The target is a bacterial PhoU domain-containing protein.

Target sequence: MDPFPFPPDFDELVKTVHAMVDDSLNALVKQDAVLARSVCKADDRVDEINAATYERMQHVIREDPTTVDRAICMISVSRHLERIADQATNIAEDVVFMVEGEIIRHNP

Starting minibinder: RIRRRILKKALKVLKDSIEETKFALEKAKKSDDGDLYEYISKALEFDEERLSWIEERLKEEEQ

Backbone model:
Amino acid sequence: MDPFPFPPDFDELVKTVHAMVDDSLNALVKQDAVLARSVCKADDRVDEINAATYERMQHVIREDPTTVDRAICMISVSRHLERIADQATNIAEDVVFMVEGEIIRHNP
Amino acid sequence: RIRRRILKKALKVLKDSIEETKFALEKAKKSDDGDLYEYISKALEFDEERLSWIEERLKEEEQ
């Protein structure tokens, strides 16, 4: 089986998801609702890359069916990363609610 | 209390990520794809470092 190169979008996917996790945690520590909101916006890019990965892997399999196991593994990892990004977004939303809810309760 | 609750959510996210990544790592190992295996291993290492960070923060919050 000839190896095929990792698509650049896959590397960007990993980096983006890891940044979203880091940013959600930093937003929690710093109580930074602006940073937390940026995590929610980053999720759109993750969704774009995940969709592109499915399409690219379908193309790769059609051109060389012996790549099917590697392509399926890459799709599976992409889907796992997308789920983590969704959960990081949920954490970021909780941070926003914590910061803005605390302001409302203490500063009428 | 809200900080502890959010940290526990983050802990669950990373634990779920690690389990799913380990599953993908086993698939890469079975397909004898060393490049994919190495790539997934680096992603797993990142997740494990963040998990450790969250666990330390939780201990600080709970005493």

All structures and binding outcomes described here are computed, and none is an experimental measurement.

## Mutant 1: positions 3 and 46

The starting design, the first baseline, receives R to L at position 3 in helix 1 and F to I at position 46 in helix 2. R3 rests against target M98, and F46 against target H18. The mutant ranks worse. No reliable binding arrangement emerges, so contacts cannot say which mutation is responsible.

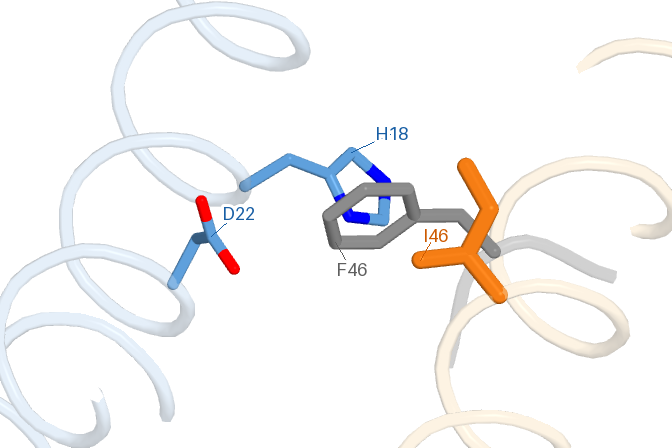
F to I at position 46 near target H18 and D22, with the old side chain gray, the new one orange and target residues blue. Each close-up shows one of several predicted models, with close polar atoms joined by dashes; the discussion ignores those that don't recur across predictions.

## Mutant 2: positions 7 and 10

Helix 1 takes L to T at position 7 and A to I at position 10, which touch target L28 and I91 respectively. The pair is predicted to be harmful, and the binder's placement becomes uncertain. Threonine offers less hydrophobic surface and isoleucine may crowd alanine's space, but neither is tested alone.

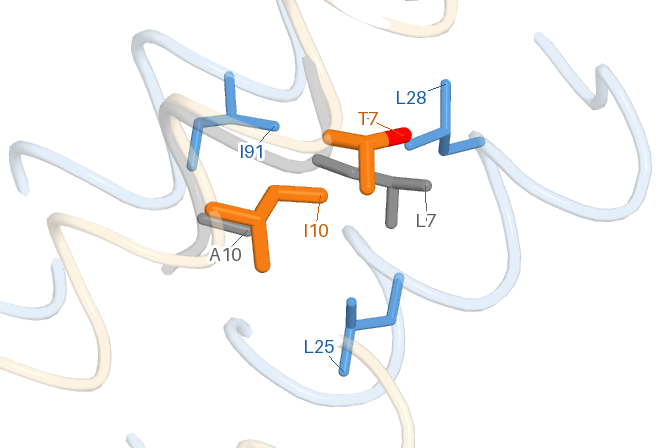
L to T at position 7 and A to I at position 10, with target L25, L28 and I91.

## Mutant 3: positions 7 and 47

The mutations are L to F at position 7, against target L28, and D to S at position 47, which has no lasting target contact. Predicted affinity is about the same, and the baseline stays. F7 reaches both L28 and V29 on the target, S47 stays uninvolved, and binder E20 loses a hydrogen bond to target H80. Position 7 seems to have room for a larger hydrophobic group.

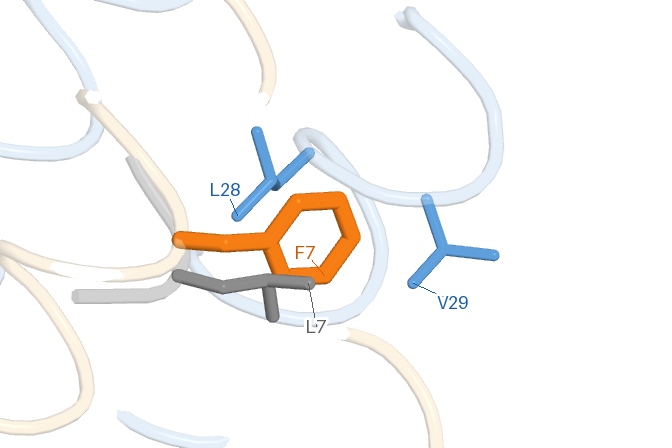
L to F at position 7, with target L28 and V29.

## Mutant 4: positions 20 and 31

Helix 1 receives E to F at position 20 and S to L at position 31. E20 packs and hydrogen-bonds with target H80 and forms a salt bridge with target R83, while S31 only grazes target D69.

The result is a large predicted gain, and this becomes the baseline. F20 lies against target S76, V77 and H80, and L31 against D69, R70 and C73. Binder S17 gains a hydrogen bond to H80, while binder K9 and Y39 add contacts with I91 and D11 respectively. The extra buried surface probably outweighs the lost salt bridge, though the two mutations share the credit.

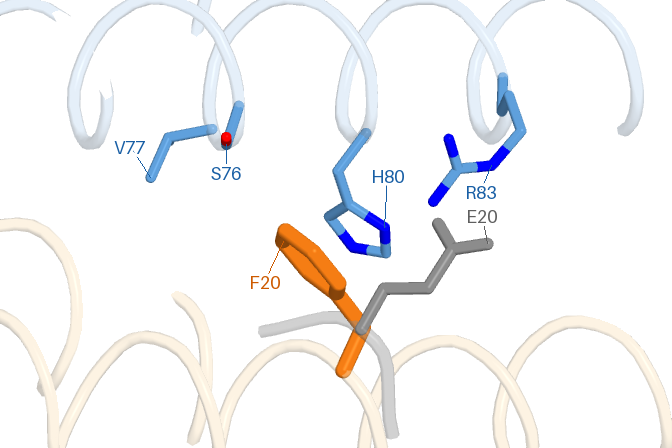
E to F at position 20, with target S76, V77, H80 and R83.

## Mutant 5: positions 13 and 32

This mutant combines V to N at position 13, which touches target Q87, with D to G at position 32, a loop residue without a stable contact. It ranks better and becomes the baseline. N13 still meets Q87, G32 remains free, and binder I6 and A10 now touch target I91. An amide may suit the polar glutamine, or glycine may ease the turn and help helix 1 settle.

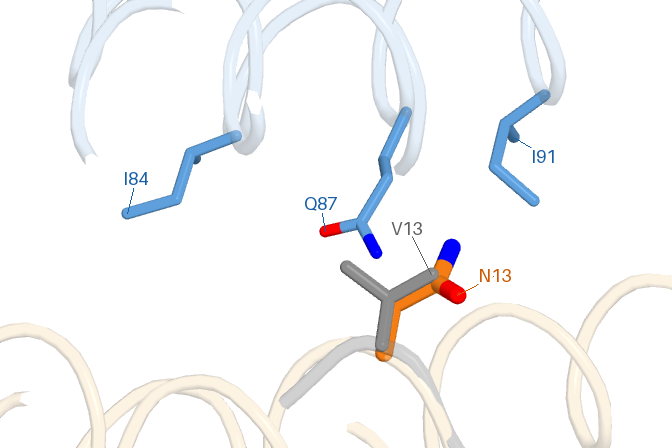
V to N at position 13, with target I84, Q87 and I91.

## Mutant 6: positions 6 and 54

The changes are I to T at position 6 and I to M at position 54. I6 sits among target L28, I91, D94 and M98, and I54, in helix 2, touches target L25. Predicted affinity is much lower, and the complex has no dependable arrangement. A hydroxyl in the mostly hydrophobic site around position 6 is a plausible cause, though methionine may contribute.

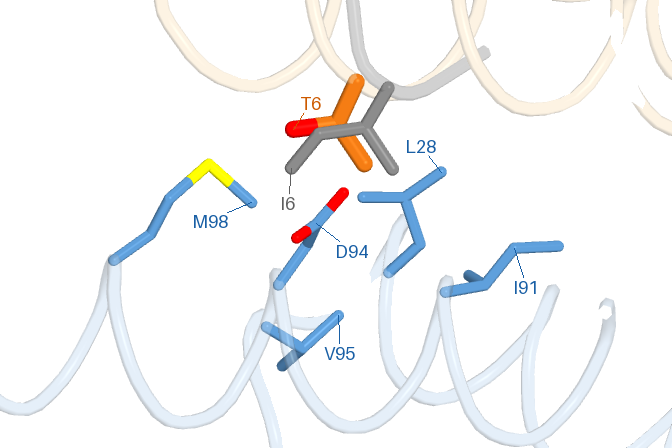
I to T at position 6, with target L28, I91, D94, V95 and M98.

## Mutant 7: positions 3 and 39

Here R to L at position 3 accompanies Y to K at position 39. In this baseline R3 touches target L28, while Y39 covers target F6, F10, D11 and V14 and hydrogen-bonds to D11. A large predicted loss follows. L3 keeps L28, whereas K39 retains F6 and F10 and forms a salt bridge with D11 but leaves V14. A charge pair probably cannot replace the ring's broad packing, although L3 may also cost something.

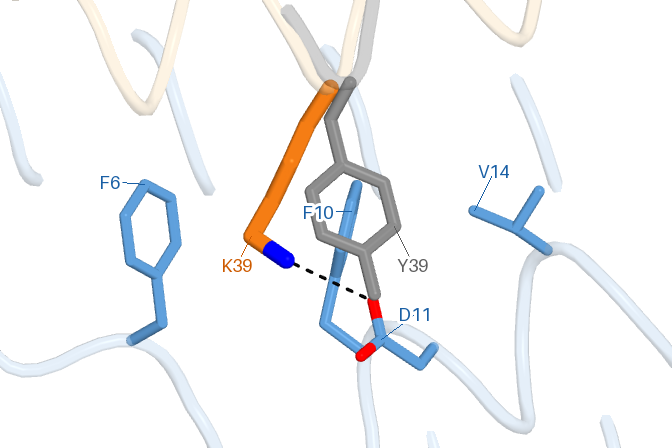
Y to K at position 39, with target F6, F10, D11 and V14.

## Mutant 8: positions 17 and 31

The baseline receives S to T at position 17 and L to G at position 31. S17 hydrogen-bonds to target H80 and touches I84, and L31 rests on target D69, R70 and C73. This mutant ranks far worse. T17 keeps I84 but bonds to Q87 instead of H80, and G31 makes no lasting contact. Both the lost leucine surface and the redirected hydrogen bond could matter.

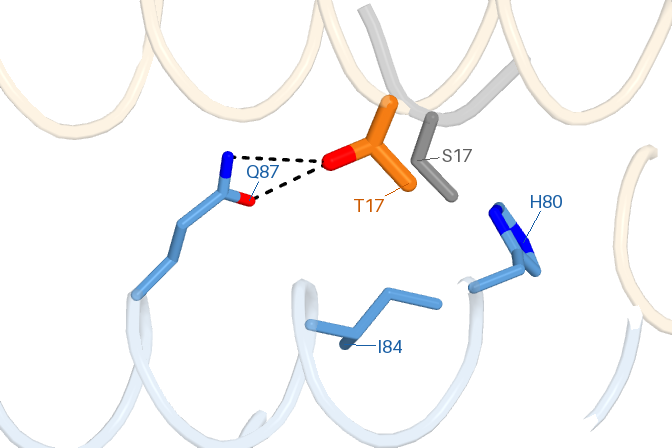
S to T at position 17, with target H80, I84 and Q87.

## Mutant 9: positions 3 and 16

Helix 1 takes R to F at position 3, beside target L28, and D to S at position 16, which only brushes target R83. The pair is predicted to be harmless but brings no gain, so it is not kept. F3 extends to target V29, and S16 remains marginal. Arginine's charge appears dispensable at position 3.

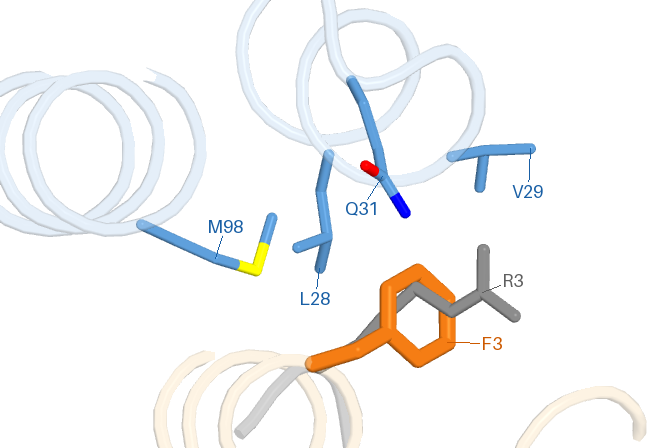
R to F at position 3, with target L28, V29, Q31 and M98.

## Mutant 10: positions 36 and 46

Helix 2 receives L to R at position 36 and F to I at position 46. L36 contacts target F6, C73 and M74, and F46 now spans target H18, V21 and D22.

The combination is predicted to be very harmful. The binder shifts: R36 keeps F6 and pairs with D11 but leaves C73 and M74, while I46 loses contact. Binder R3 comes off target L28, and I6 and A10 come off I91. Arginine may be pulling its charge out of a hydrophobic site, though I46 could also drive the move.

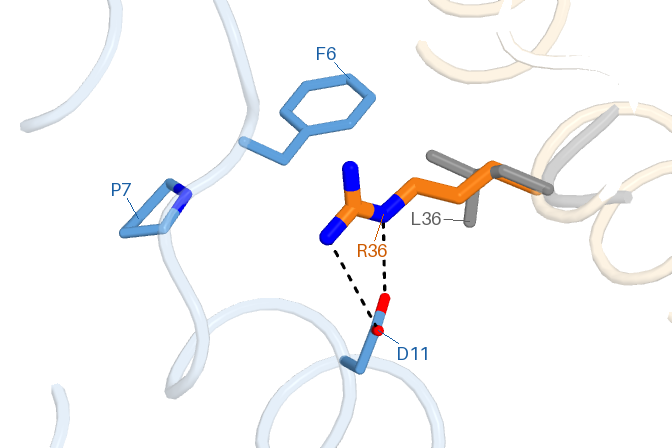
L to R at position 36, with target F6, P7 and D11 and the old binder laid onto the new pose.

## Mutant 11: positions 20 and 46

The mutations are F to H at position 20, against target S76, V77 and H80, and F to N at position 46, against target H18, V21 and D22. The ranking is essentially unchanged, and the baseline stays. H20 keeps only H80, and N46 has no stable partner. New contacts of binder D33, L36 and Y39 with target M1, R70 and the P7 backbone, respectively, may compensate. Neither phenylalanine appears indispensable.

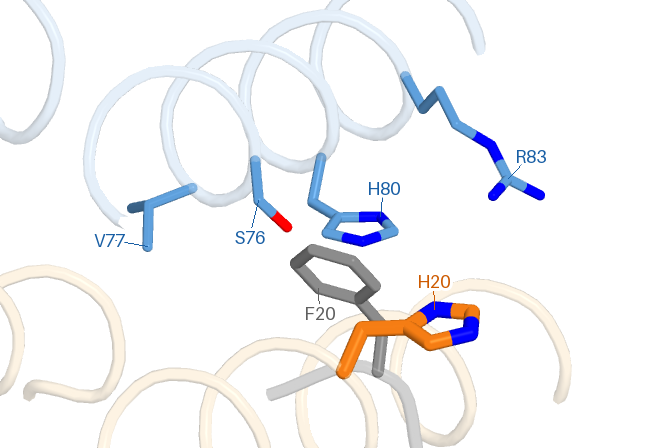
F to H at position 20, with target S76, V77, H80 and R83.

## Mutant 12: positions 6 and 35

This mutant pairs I to L at position 6, amid target L28, I91, D94 and M98, with D to K at position 35, which skims target F6. Predicted affinity is lower. K35 now lies against F6, but L6 loses I91 and M98, and binder A10 also loses I91. The site may need isoleucine's shape as well as its hydrophobicity, although the charge reversal at 35 is not ruled out.

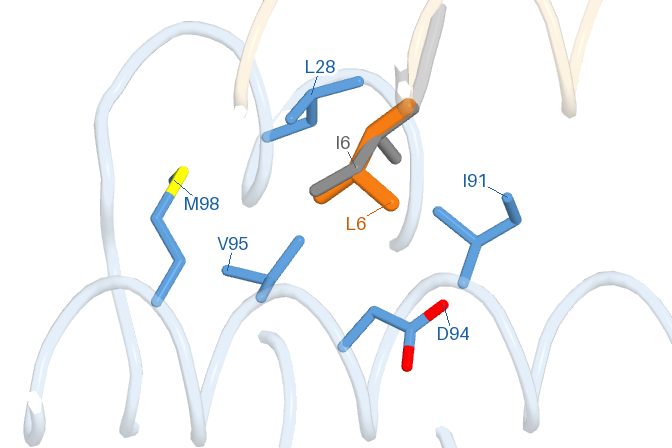
I to L at position 6, with target L28, I91, D94, V95 and M98.

## Mutant 13: positions 28 and 50

The changes are A to L at position 28, a helix 1 residue without lasting target contact, and R to K at position 50, which forms a salt bridge with target D22. The predicted loss is large. The new leucine reaches target C73 and K50 keeps the bridge, but binder D33 loses its salt bridge with target R70. Added bulk may disturb the nearby loop, and lysine may be a poorer partner for D22.

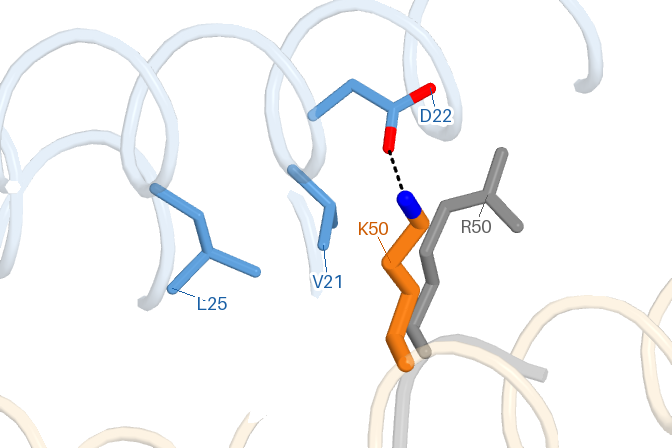
R to K at position 50, with target V21, D22 and L25.

## Mutant 14: positions 35 and 50

Now D to S at position 35, at the fringe of target F6, joins R to K at position 50, paired with target D22. The mutant ranks worse. S35 meets F6, and K50 keeps D22 and adds V21, so the contacts do not explain the loss. Both K50 mutants fall behind, hinting at a preference for arginine's broader charged group, but both also replace another residue.

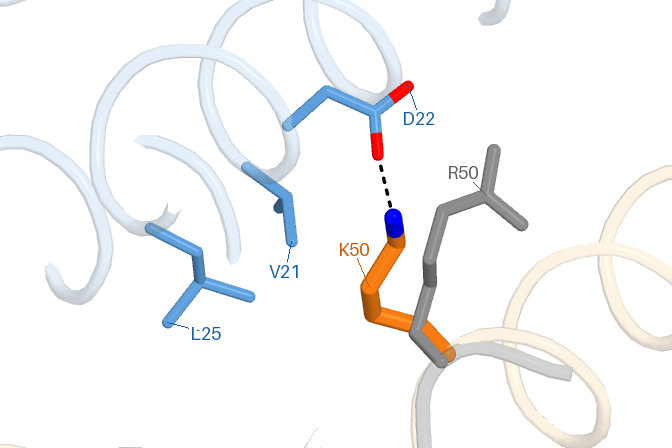
R to K at position 50, shown with target V21, D22 and L25.

## Mutant 15: positions 24 and 32

The binder takes A to F at position 24, lightly touching target C73 and V77, and G to Y at position 32, in the loop and free of the target. These mutations are predicted to be harmful. F24 occupies target S76, V77 and H80, binder F20 loses S76, and Y32 just reaches target M1. The rings at 20 and 24 probably compete for one surface, and the loop may miss glycine's flexibility.

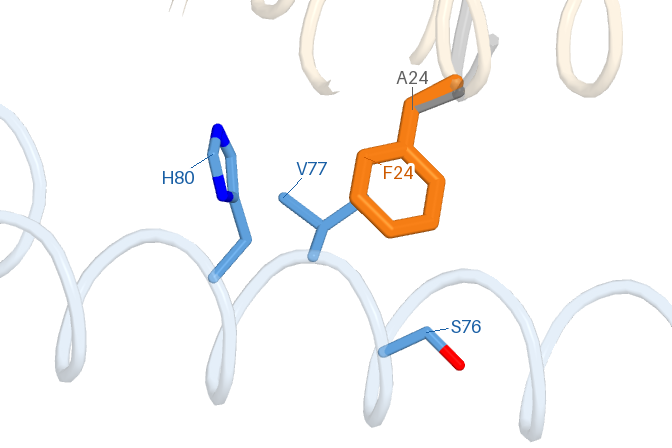
A to F at position 24, with target S76, V77 and H80.

## Mutant 16: positions 3 and 46

R to L at position 3 and F to I at position 46 return on the current baseline, where R3 touches target L28 and F46 covers target H18, V21 and D22. The mutant ranks far worse. The binder moves, leaving L3 and I46 only glancing contacts; binder I6 loses I91, and S17 loses H80 and I84. Since F3 and N46 are tolerated in other mutants, the trouble may be the shape of these particular replacements.

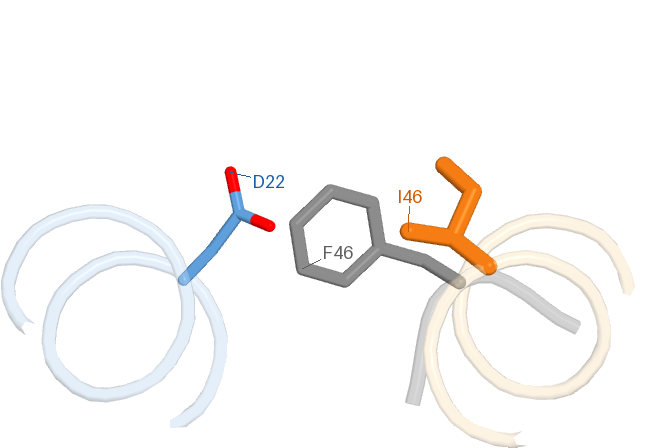
F to I at position 46, with target D22 and the old binder laid onto the new pose.

## Mutant 17: positions 1 and 43

The mutations are R to H at position 1, which has no stable target contact, and A to I at position 43, a helix 2 residue that only grazes target H18. The pair is predicted to be helpful and is kept. H1 stays uninvolved, while I43 reaches target V14 and L81. Filling this hydrophobic space is the likely reason, though I43 is not tested alone.

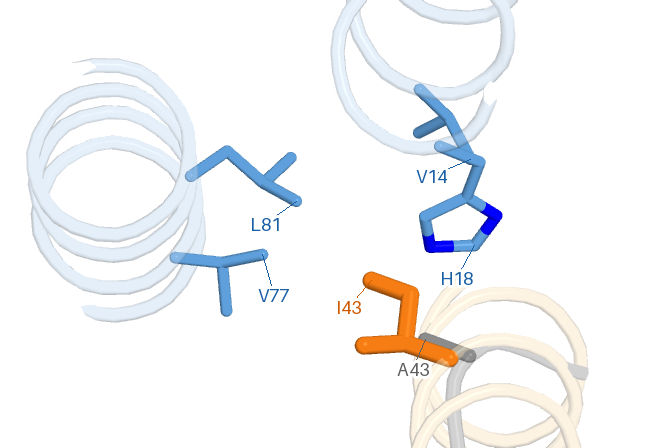
A to I at position 43, with target V14, H18, V77 and L81.

## What the predictions favor

Mutant 17 is the best design overall. It carries H1, N13, F20, L31, G32 and I43, ranks far better than the start, and has a confidently modelled interface.

Final design: HIRRRILKKALKNLKDSIEFTKFALEKAKKLGDGDLYEYISKILEFDEERLSWIEERLKEEEQ

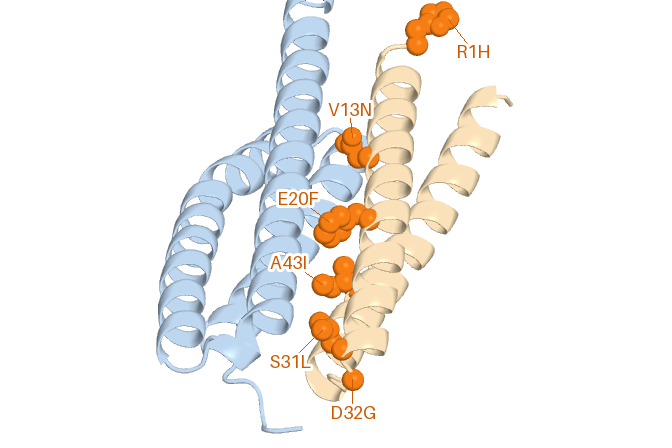
The final complex, with the target pale blue, the binder pale orange and side chains that differ from the start as orange spheres.

The predictions favor fitted hydrophobic packing along both binder helices, although paired mutations make each preference an inference. Helix 1 does best with isoleucine at 6 against target L28, I91 and M98, a hydrophobic residue at 7, and a small one at 10. Further along, it favors a ring at 20 against target H80 and leucine at 31 against target D69 and R70.

Helix 2 favors leucine at 36 by target F6 and C73, tyrosine at 39 over F6, F10 and D11, and isoleucine at 43 against V14 and L81. Binder I40, W53 and I54 add packing on target V77, L25 and V29. The polar pairings worth keeping are binder K9 with target D94, N13 with Q87, S17 with H80 and R50 with D22, alongside glycine at 32 in the loop.

The predictions argue against charged residues at 36 and 39, bulk at 10, 24 and 28, and leucine at 3 or isoleucine at 46. Conservative swaps at 6, 17 and 50 also appear only in mutants that rank worse, so similar chemistry is no guarantee of a similar fit.